# Editing a nanobody against a bacterial GYD domain

A methionine sits midway along a helix of our target, a bacterial protein of the GYD domain superfamily. That helix and a neighbouring strand form the site for a nanobody binder. All structures and outcomes here are computed predictions, not experimental measurements.

Target sequence: MPTYVMLSKLTEAGRKTVKKKPARTKEVNKEIEAMGGKVLAQYAVLGPYDYISVVEARDNETIARISMELGSRGTVEIMTLAAVSL

Starting binder: ELQLVESGGGLVQAGGSLTVSCAASGFTFSSAYLGWSRQAPGKERELVAMIGPGGRTYYADTVEGRFTISRDNAKNTLYLQMNSLKPEDTAMYYCVAVVWYQDGYLLYARNYWGQGTQVTVSG

The predicted pose of the binder on its target:
Amino acid sequence: MPTYVMLSKLTEAGRKTVKKKPARTKEVNKEIEAMGGKVLAQYAVLGPYDYISVVEARDNETIARISMELGSRGTVEIMTLAAVSL
Amino acid sequence: ELQLVESGGGLVQAGGSLTVSCAASGFTFSSAYLGWSRQAPGKERELVAMIGPGGRTYYADTVEGRFTISRDNAKNTLYLQMNSLKPEDTAMYYCVAVVWYQDGYLLYARNYWGQGTQVTVSG
């Protein structure tokens, strides 16, 4: 299955959500898996993005739907990279 | 410049129908993944429908059987036909696009959102 890297940047609303609900990241991972994404790895990072998620998904359509679902909530902005294994 | 402009919102009676539209420019429309999200007062935004470049559709359970997403690639326009409307369908409806880009060997996607069109369903 193809691998993708999802780079997520918290919005102001997202920062408030993380403060109120520290377990929200685990909820998001469960949602990704319910939509057909397998979370291989995830990191909170320092820099221009806040999270990096390595996700397997069937195709570009599946990862696009995942990114639309997550981004629709207004808590993150997502950039998705297509990846190849080395 | 990339633009997504929604239109067609308004006031409609419960049980009625309404079509909202999204005019798109500034990207290759026929290859984009397109969708509609909504935000009701006091609620999180939710994705209600998506349509891929190949025409494959997805619907949220709350709207399946009542809403139909479609795209007209000749007019660069996305549609949502909403039937059997309920007061709980009252929301701001947003057009969303996931657009893939290639920069050398880097293949990546960004999400873009319109400004929204208000749909109000009175009971």
């Amino acid at each position: 299955m193809p691998t993708y890297v999802m780079l997520s940047k918290l919005t102001e609303a997202g920062r408030k959500t993380v403060k109120k609900k520290p377990a929200r990241t685990k909820e998001v991972n469960k949602e990704i898996e319910a939509m057909g994404g397998k979370v291989l790895a995830q990191y909170a990072v320092l820099g221009p993005y806040d999270y990096i998620s390595v996700v397997e998904a069937r195709d570009n359509e599946t990862i696009a739907r995942i990114s639309m679902e997550l981004g629709s909530r207004g808590t993150v902005e997502i950039m998705t990279l297509a990846a190849v294994s080395l | 410049e990339l633009q997504l402009v929604e239109s067609g919102g308004g006031l409609v009676q419960a049980g009625g129908s309404l079509t909202v539209s999204c005019a798109a420019s500034g990207f290759t429309f026929s290859s984009a993944y397109l969708g509609w999200s909504r935000q009701a007062p006091g609620k999180e935004r939710e994705l209600v429908a998506m349509i891929g470049p190949g025409g494959r559709t997805y619907y949220a359970d709350t709207v399946e059987g009542r809403f139909t997403i479609s795209r007209d690639n000749a007019k660069n326009t996305l549609y949502l036909q909403m039937n059997s409307l309920k007061p709980e369908d009252t929301a701001m409806y947003y057009c969303v696009a996931v657009v893939w880009y290639q920069d050398g060997y880097l293949l990546y996607a960004r999400n873009y959102w319109g400004q929204g069109t208000q749909v109000t369903v009175s009971g």

Numbering runs sequentially along each chain, without an antibody scheme. The binder's Leu47, Met50, Val96 and Val98 surround target Met68, while its third binding loop, CDR3, pairs with the target's strand. Each variant edits the baseline, the best binder so far.

## Valine 96 to glutamate, arginine 110 to tryptophan

In CDR3, Val96 rests against target Met68, and Arg110 grazes target Ile78 and Met79. With both edits in place, the binder is predicted to fall far below the baseline. No reliable bound arrangement emerges. Burying a charge beside Met68 is a plausible cause, though the tryptophan could contribute.

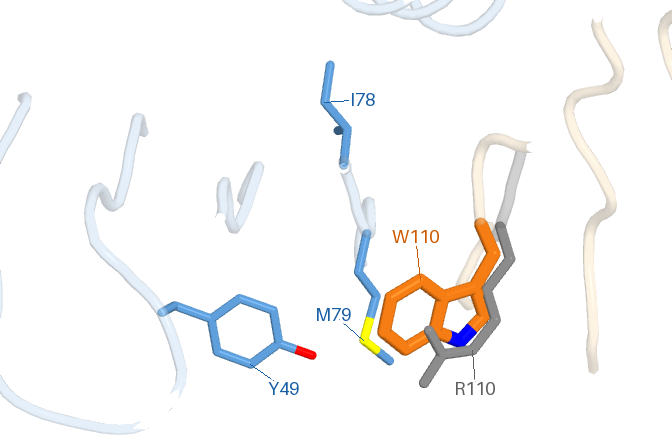
Arginine 110 to tryptophan near target Tyr49, Ile78 and Met79, with the old side chain gray, the new orange and the target blue. Throughout, dashed lines are the polar contacts of just the one model drawn; the text goes by what most predictions agree on, which may be fewer bonds.

## Tryptophan 100 to glutamine, tyrosine 108 to lysine

Also in CDR3, Trp100 lies against target Tyr4, Asn60, Ile63 and Thr80, while Tyr108 covers target Met79 and Leu81. With these edits, predicted binding appears diminished. Gln100 finds no lasting partner, and Lys108 keeps only Leu81. Losing either aromatic surface may explain the decline.

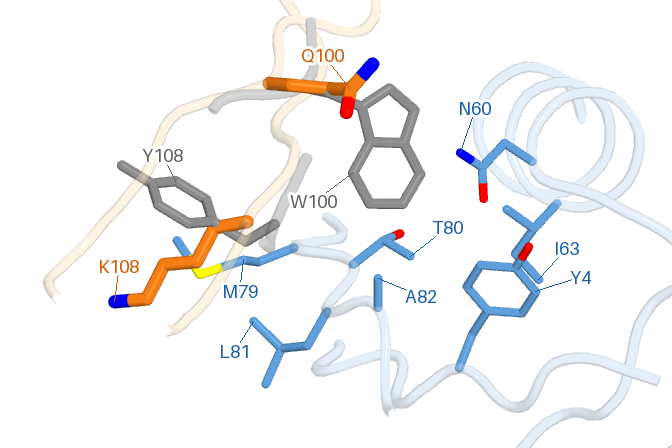
Tryptophan 100 to glutamine and tyrosine 108 to lysine, near target Tyr4, Ile63, Met79 and Leu81.

## Leucine 34 to phenylalanine, tryptophan 100 to tyrosine, asparagine 111 to leucine

Leu34 in CDR1 brushes target Met68, Trp100 covers the patch around target Ile63, and Asn111 in CDR3 hydrogen-bonds to target Ser67. This variant is expected to bind far worse. It has no dependable modelled placement, so contacts cannot identify the responsible edit.

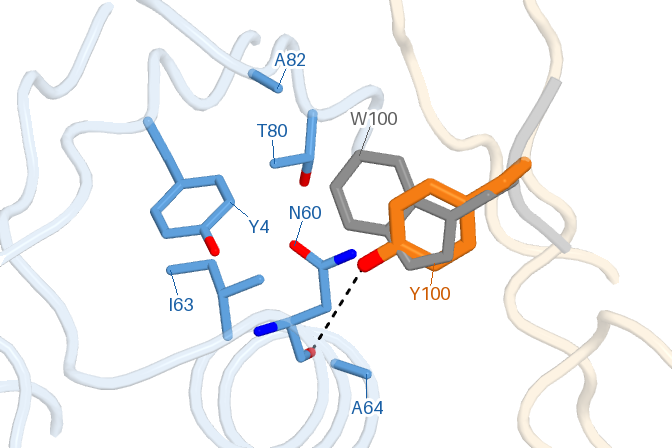
Tryptophan 100 to tyrosine, near target Tyr4, Asn60 and Ile63.

## Tryptophan 100 to asparagine

This edit alone replaces the large ring touching target Tyr4, Asn60, Ile63 and Thr80. With asparagine in place, the binder underperforms the baseline in the prediction. Asn100 makes no stable contact, and binder Val98 and Leu107 lose packing against target Ala64 and Ala82, respectively. Tryptophan may therefore also steady the surrounding loop.

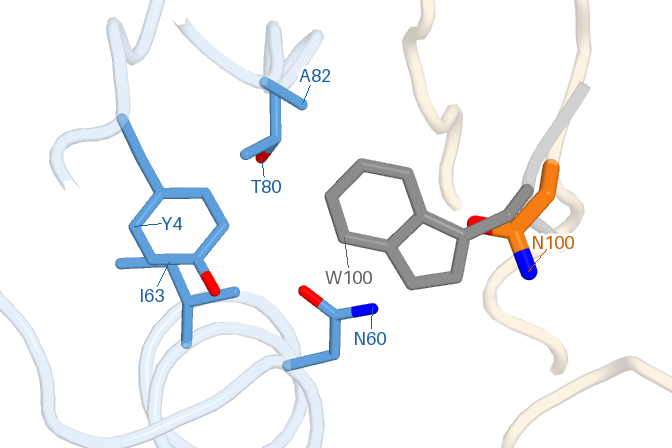
Tryptophan 100 to asparagine, near target Tyr4, Asn60, Ile63 and Thr80.

## Proline 53 to lysine, leucine 107 to glutamate, alanine 109 to serine

Pro53 in CDR2 has no regular target partner. In CDR3, Leu107 and Ala109 form backbone hydrogen bonds with target Ala82 and Thr80, respectively, and Leu107 also leans on Ala82. In the presence of these edits, modelled binding appears enhanced, and all three enter the baseline.

The backbone bonds persist, Lys53 stays unengaged, Glu107 gives up the leucine's packing, and binder Arg110 settles against target Met79. Backbone pairing can tolerate new side chains, but the source of the gain is unclear.

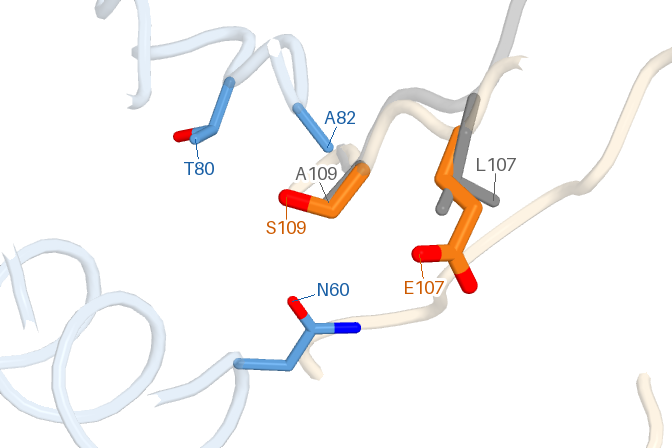
Leucine 107 to glutamate and alanine 109 to serine, near target Asn60, Thr80 and Ala82.

## Tyrosine 33 to isoleucine, arginine 56 to tyrosine, valine 96 to methionine

Tyr33 in CDR1 touches target Asn60, Glu61 and Ala64. Arg56 in CDR2 forms a salt bridge with that glutamate, and Val96 meets target Met68. This variant is predicted to bind much worse. The new residues keep the packing partners, but the salt bridge disappears. That loss, or crowding by the longer Met96, could be responsible.

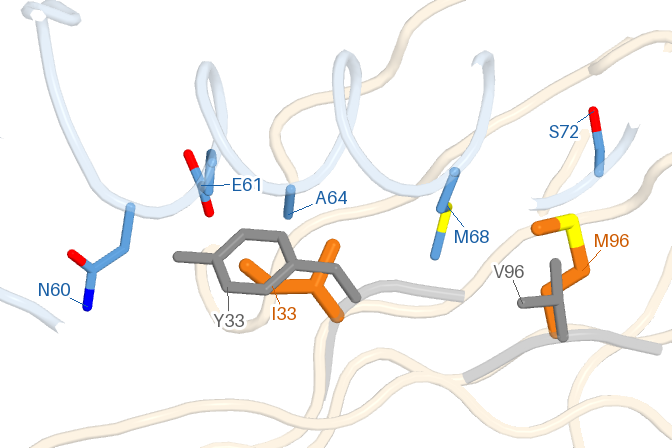
Tyrosine 33 to isoleucine and valine 96 to methionine, near target Asn60, Glu61, Ala64 and Met68.

## Tyrosine 33 to glutamate

An acid replaces the ring lying against target Asn60, Glu61 and Ala64. With glutamate in place, the binder is predicted to outperform the baseline, and the edit is kept.

Glu33 still touches Glu61 and Ala64, while binder Glu107 gains a hydrogen bond to Asn60. Removing the ring may free Asn60 for that bond, outweighing the close approach of like charges at Glu61.

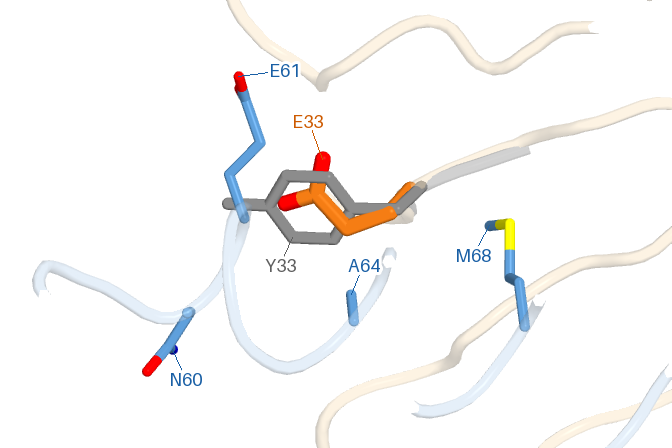
Tyrosine 33 to glutamate, near target Asn60, Glu61 and Ala64.

## Tryptophan 100 to leucine

Binder Trp100 now contacts target Tyr4, Asn60 and Ile63. In the presence of leucine, computed binding appears greatly diminished. Leu100 holds no consistent contact, and binder Glu107 loses its bond to Asn60. Hydrophobicity alone seems insufficient without tryptophan's reach and broad face.

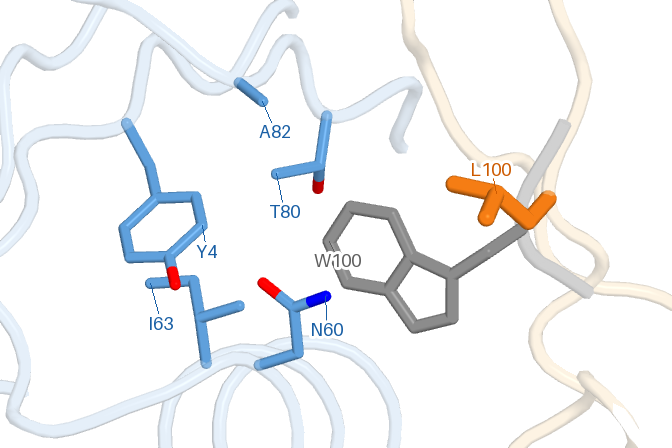
Tryptophan 100 to leucine, near target Tyr4, Asn60 and Ile63.

## Tyrosines 105 and 108 to phenylalanine, serine 109 to threonine

Along CDR3, Tyr105 touches target Val84, Tyr108 covers target Met79 and Leu81, and Ser109 pairs with the backbone of target Thr80. This variant is expected to bind far worse. Phe105 loses Val84, while the other edited positions keep their contacts. Such modest changes do not readily explain so large a drop.

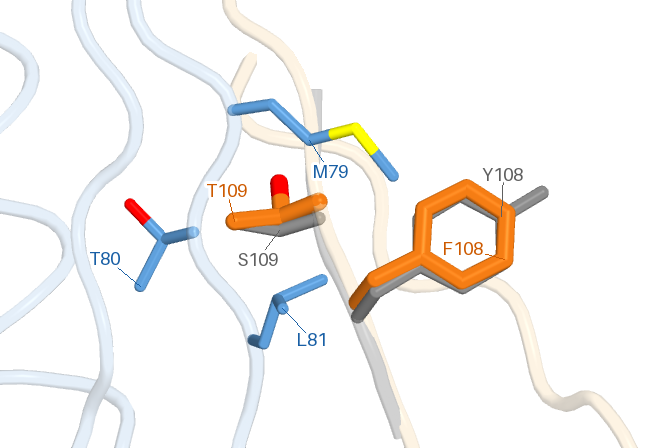
Tyrosine 108 to phenylalanine and serine 109 to threonine, near target Met79, Thr80 and Leu81.

## Asparagine 111 to threonine

Binder Asn111 hydrogen-bonds to the side chain and backbone of target Ser67. With threonine in place, the binder is predicted to underperform the baseline. Thr111 only skims target Ser67 and Ile78, so this shorter, branched side chain probably reaches the helix poorly.

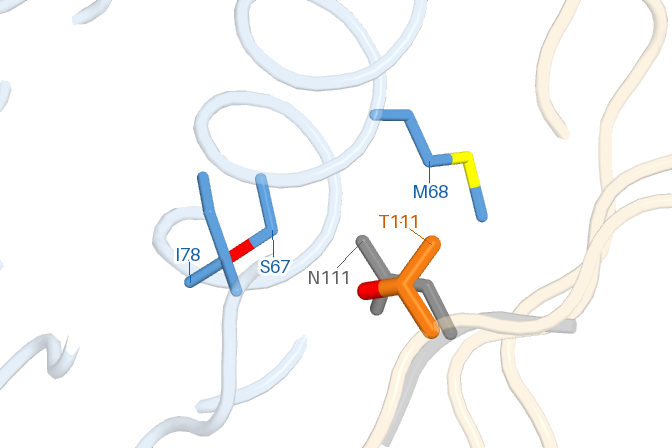
Asparagine 111 to threonine, near target Ser67, Met68 and Ile78.

## Tyrosine 108 to phenylalanine

This edit removes only the hydroxyl from the ring covering target Met79 and Leu81. Predicted binding appears essentially unaffected, and the baseline keeps tyrosine. Phe108 retains the same partners, suggesting that the ring does the work. The earlier drop involving this edit probably depends on position 105, position 109 or the combination.

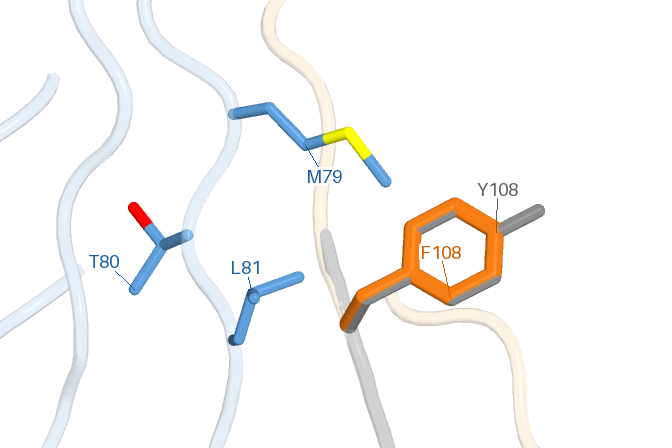
Tyrosine 108 to phenylalanine, near target Met79, Thr80 and Leu81.

## Tyrosine 105 to arginine, asparagine 111 to methionine

Binder Tyr105 rests on target Val84, and Asn111 bonds to target Ser67. This variant is predicted to bind better, and both edits join the baseline.

Arg105 only brushes Val84, while Met111 lies against target Ser67 and Met68. Elsewhere, binder Ser37 gains a hydrogen bond to target Ser72, and binder Met50 reaches target Ala64. Flexible nonpolar packing may more than replace asparagine's bonds, although neither edit is tested alone.

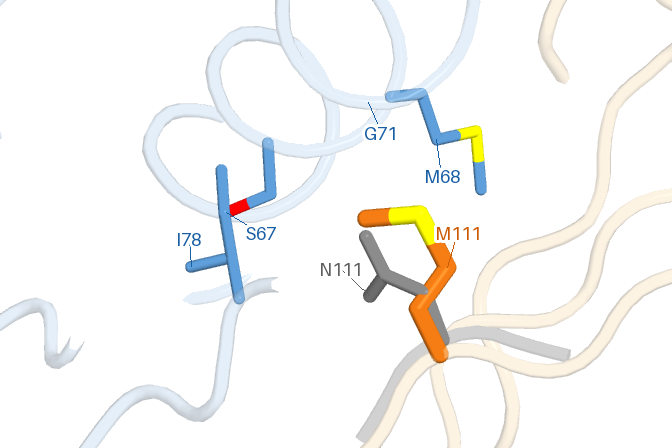
Asparagine 111 to methionine, near target Ser67, Met68, Gly71 and Ile78.

## Methionine 50 to asparagine, serine 109 to tyrosine

Met50 in CDR2 spans target Glu61, Ala64, Arg65 and Met68, while Ser109 pairs with target Thr80. With these edits in place, the modelled binder trails the baseline by a wide margin.

Asn50 keeps only Arg65 and Met68. Tyr109 adds hydrogen bonds and packing with target Ser67 and Thr80, but binder Arg45 and Glu107 lose hydrogen bonds. Thinner helix coverage or displacement by the bulky tyrosine may outweigh the additions.

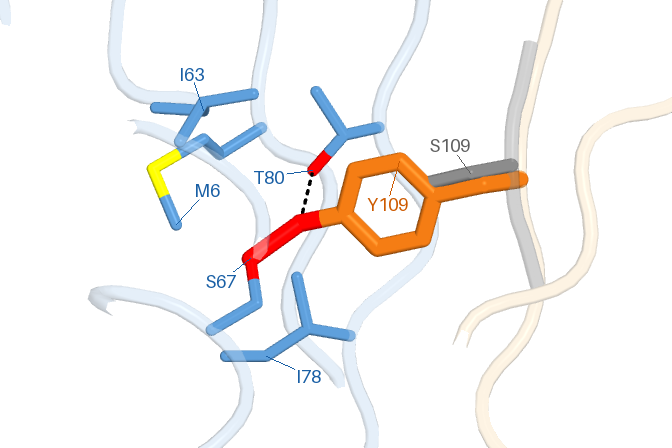
Serine 109 to tyrosine, near target Ile63, Ser67, Ile78 and Thr80.

## Tyrosine 58 to tryptophan, tryptophan 100 to serine, methionine 111 to tyrosine

Tyr58 in CDR2 touches target Arg65, Trp100 covers the patch around target Ile63, and Met111 meets target Ser67 and Met68. With these edits, predicted binding appears sharply diminished.

Trp58 keeps Arg65, Ser100 disengages, and Tyr111 shifts to target Met68, Gly71 and Ser72. The result fits the earlier losses of Trp100, though the binder's hydrogen bonds to Ser72 also vanish.

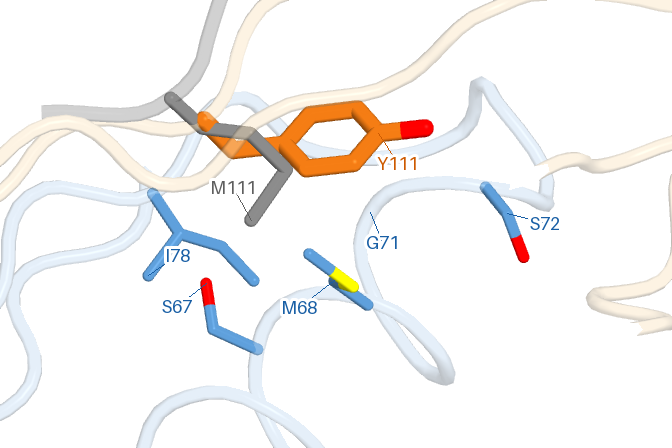
Methionine 111 to tyrosine, near target Ser67, Met68, Gly71 and Ser72.

## Glycine 54 to serine

Gly54 in CDR2 makes no persistent target contact. The serine variant is expected to bind about equally, so glycine stays. Ser54 adds a hydrogen bond to target Glu61, which may do little more than replace one with water.

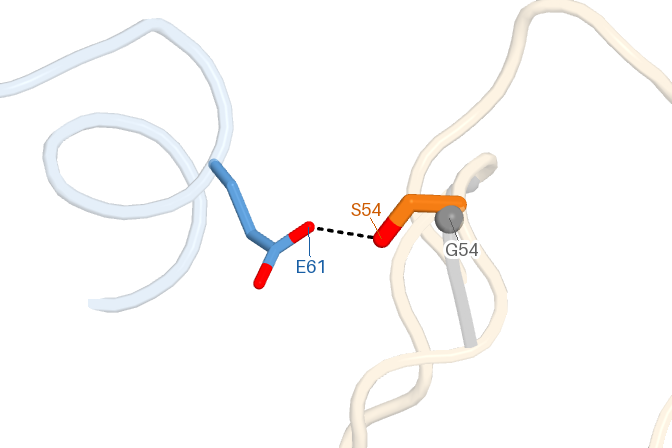
Glycine 54 to serine, near target Glu61.

## Glycine 35 to leucine

Gly35 in CDR1 lies just within reach of target Met68. With leucine in place, the binder is predicted to fall far short of the baseline. Leu35 presses against Met68, but binder Glu33 loses its packing against target Glu61, and the hydrogen bonds around target Ser72 rearrange. The added bulk probably shifts an already snug fit.

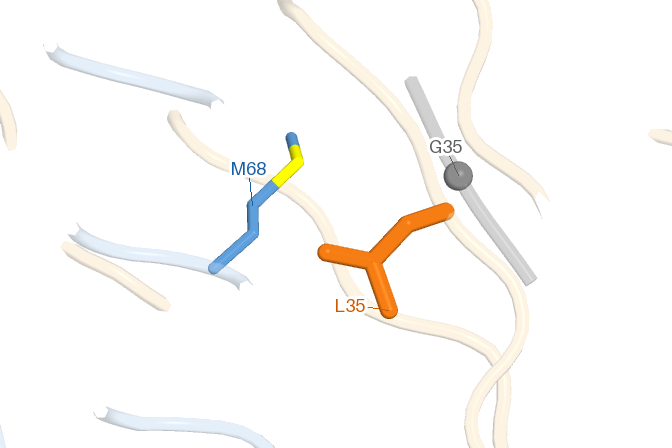
Glycine 35 to leucine, near target Met68.

## The resulting design

The best design is the baseline reached with tyrosine 105 to arginine and asparagine 111 to methionine. It also carries Glu33, Lys53, Glu107 and Ser109. It is predicted to bind far better than the start, through a confidently modelled interface.

Final binder: ELQLVESGGGLVQAGGSLTVSCAASGFTFSSAELGWSRQAPGKERELVAMIGKGGRTYYADTVEGRFTISRDNAKNTLYLQMNSLKPEDTAMYYCVAVVWYQDGRLEYSRMYWGQGTQVTVSG

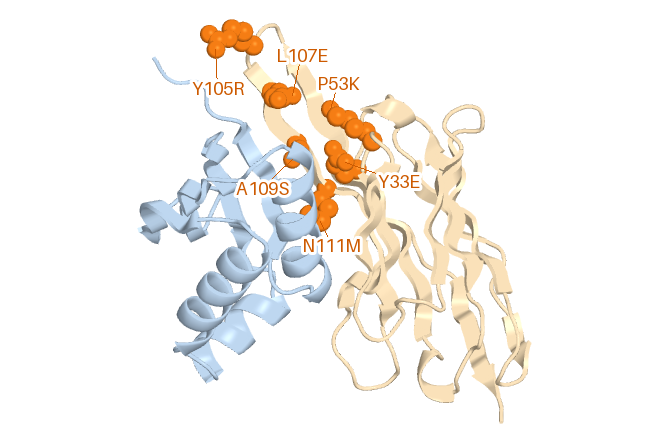
The whole final complex, with the target pale blue, the binder pale orange and side chains that differ from the start as orange spheres.

## What this target wants

The predictions favor tryptophan at binder position 100, against target Tyr4, Asn60 and Ile63; every variant replacing it fares worse. Around target Met68, they favor a nonpolar lining of binder Leu47, Met50, Val96, Val98 and Met111, with Gly35 leaving room. Bulk at 35 and threonine at 111 are best avoided, as probably is charge at 96.

Along the target's strand, the favored binder keeps backbone pairing at 107 and 109, an aromatic ring at 108, and probably a small residue at 109.

At the helix ends, the predictions favor polar partners: Glu33 in place of tyrosine, Glu107 bonding to target Asn60, Arg56 pairing with target Glu61, and framework Ser37 and Arg45 holding target Ser72. Several of these preferences rest on combined edits or on contacts alone, and new contacts are unlikely to help if they disturb this arrangement.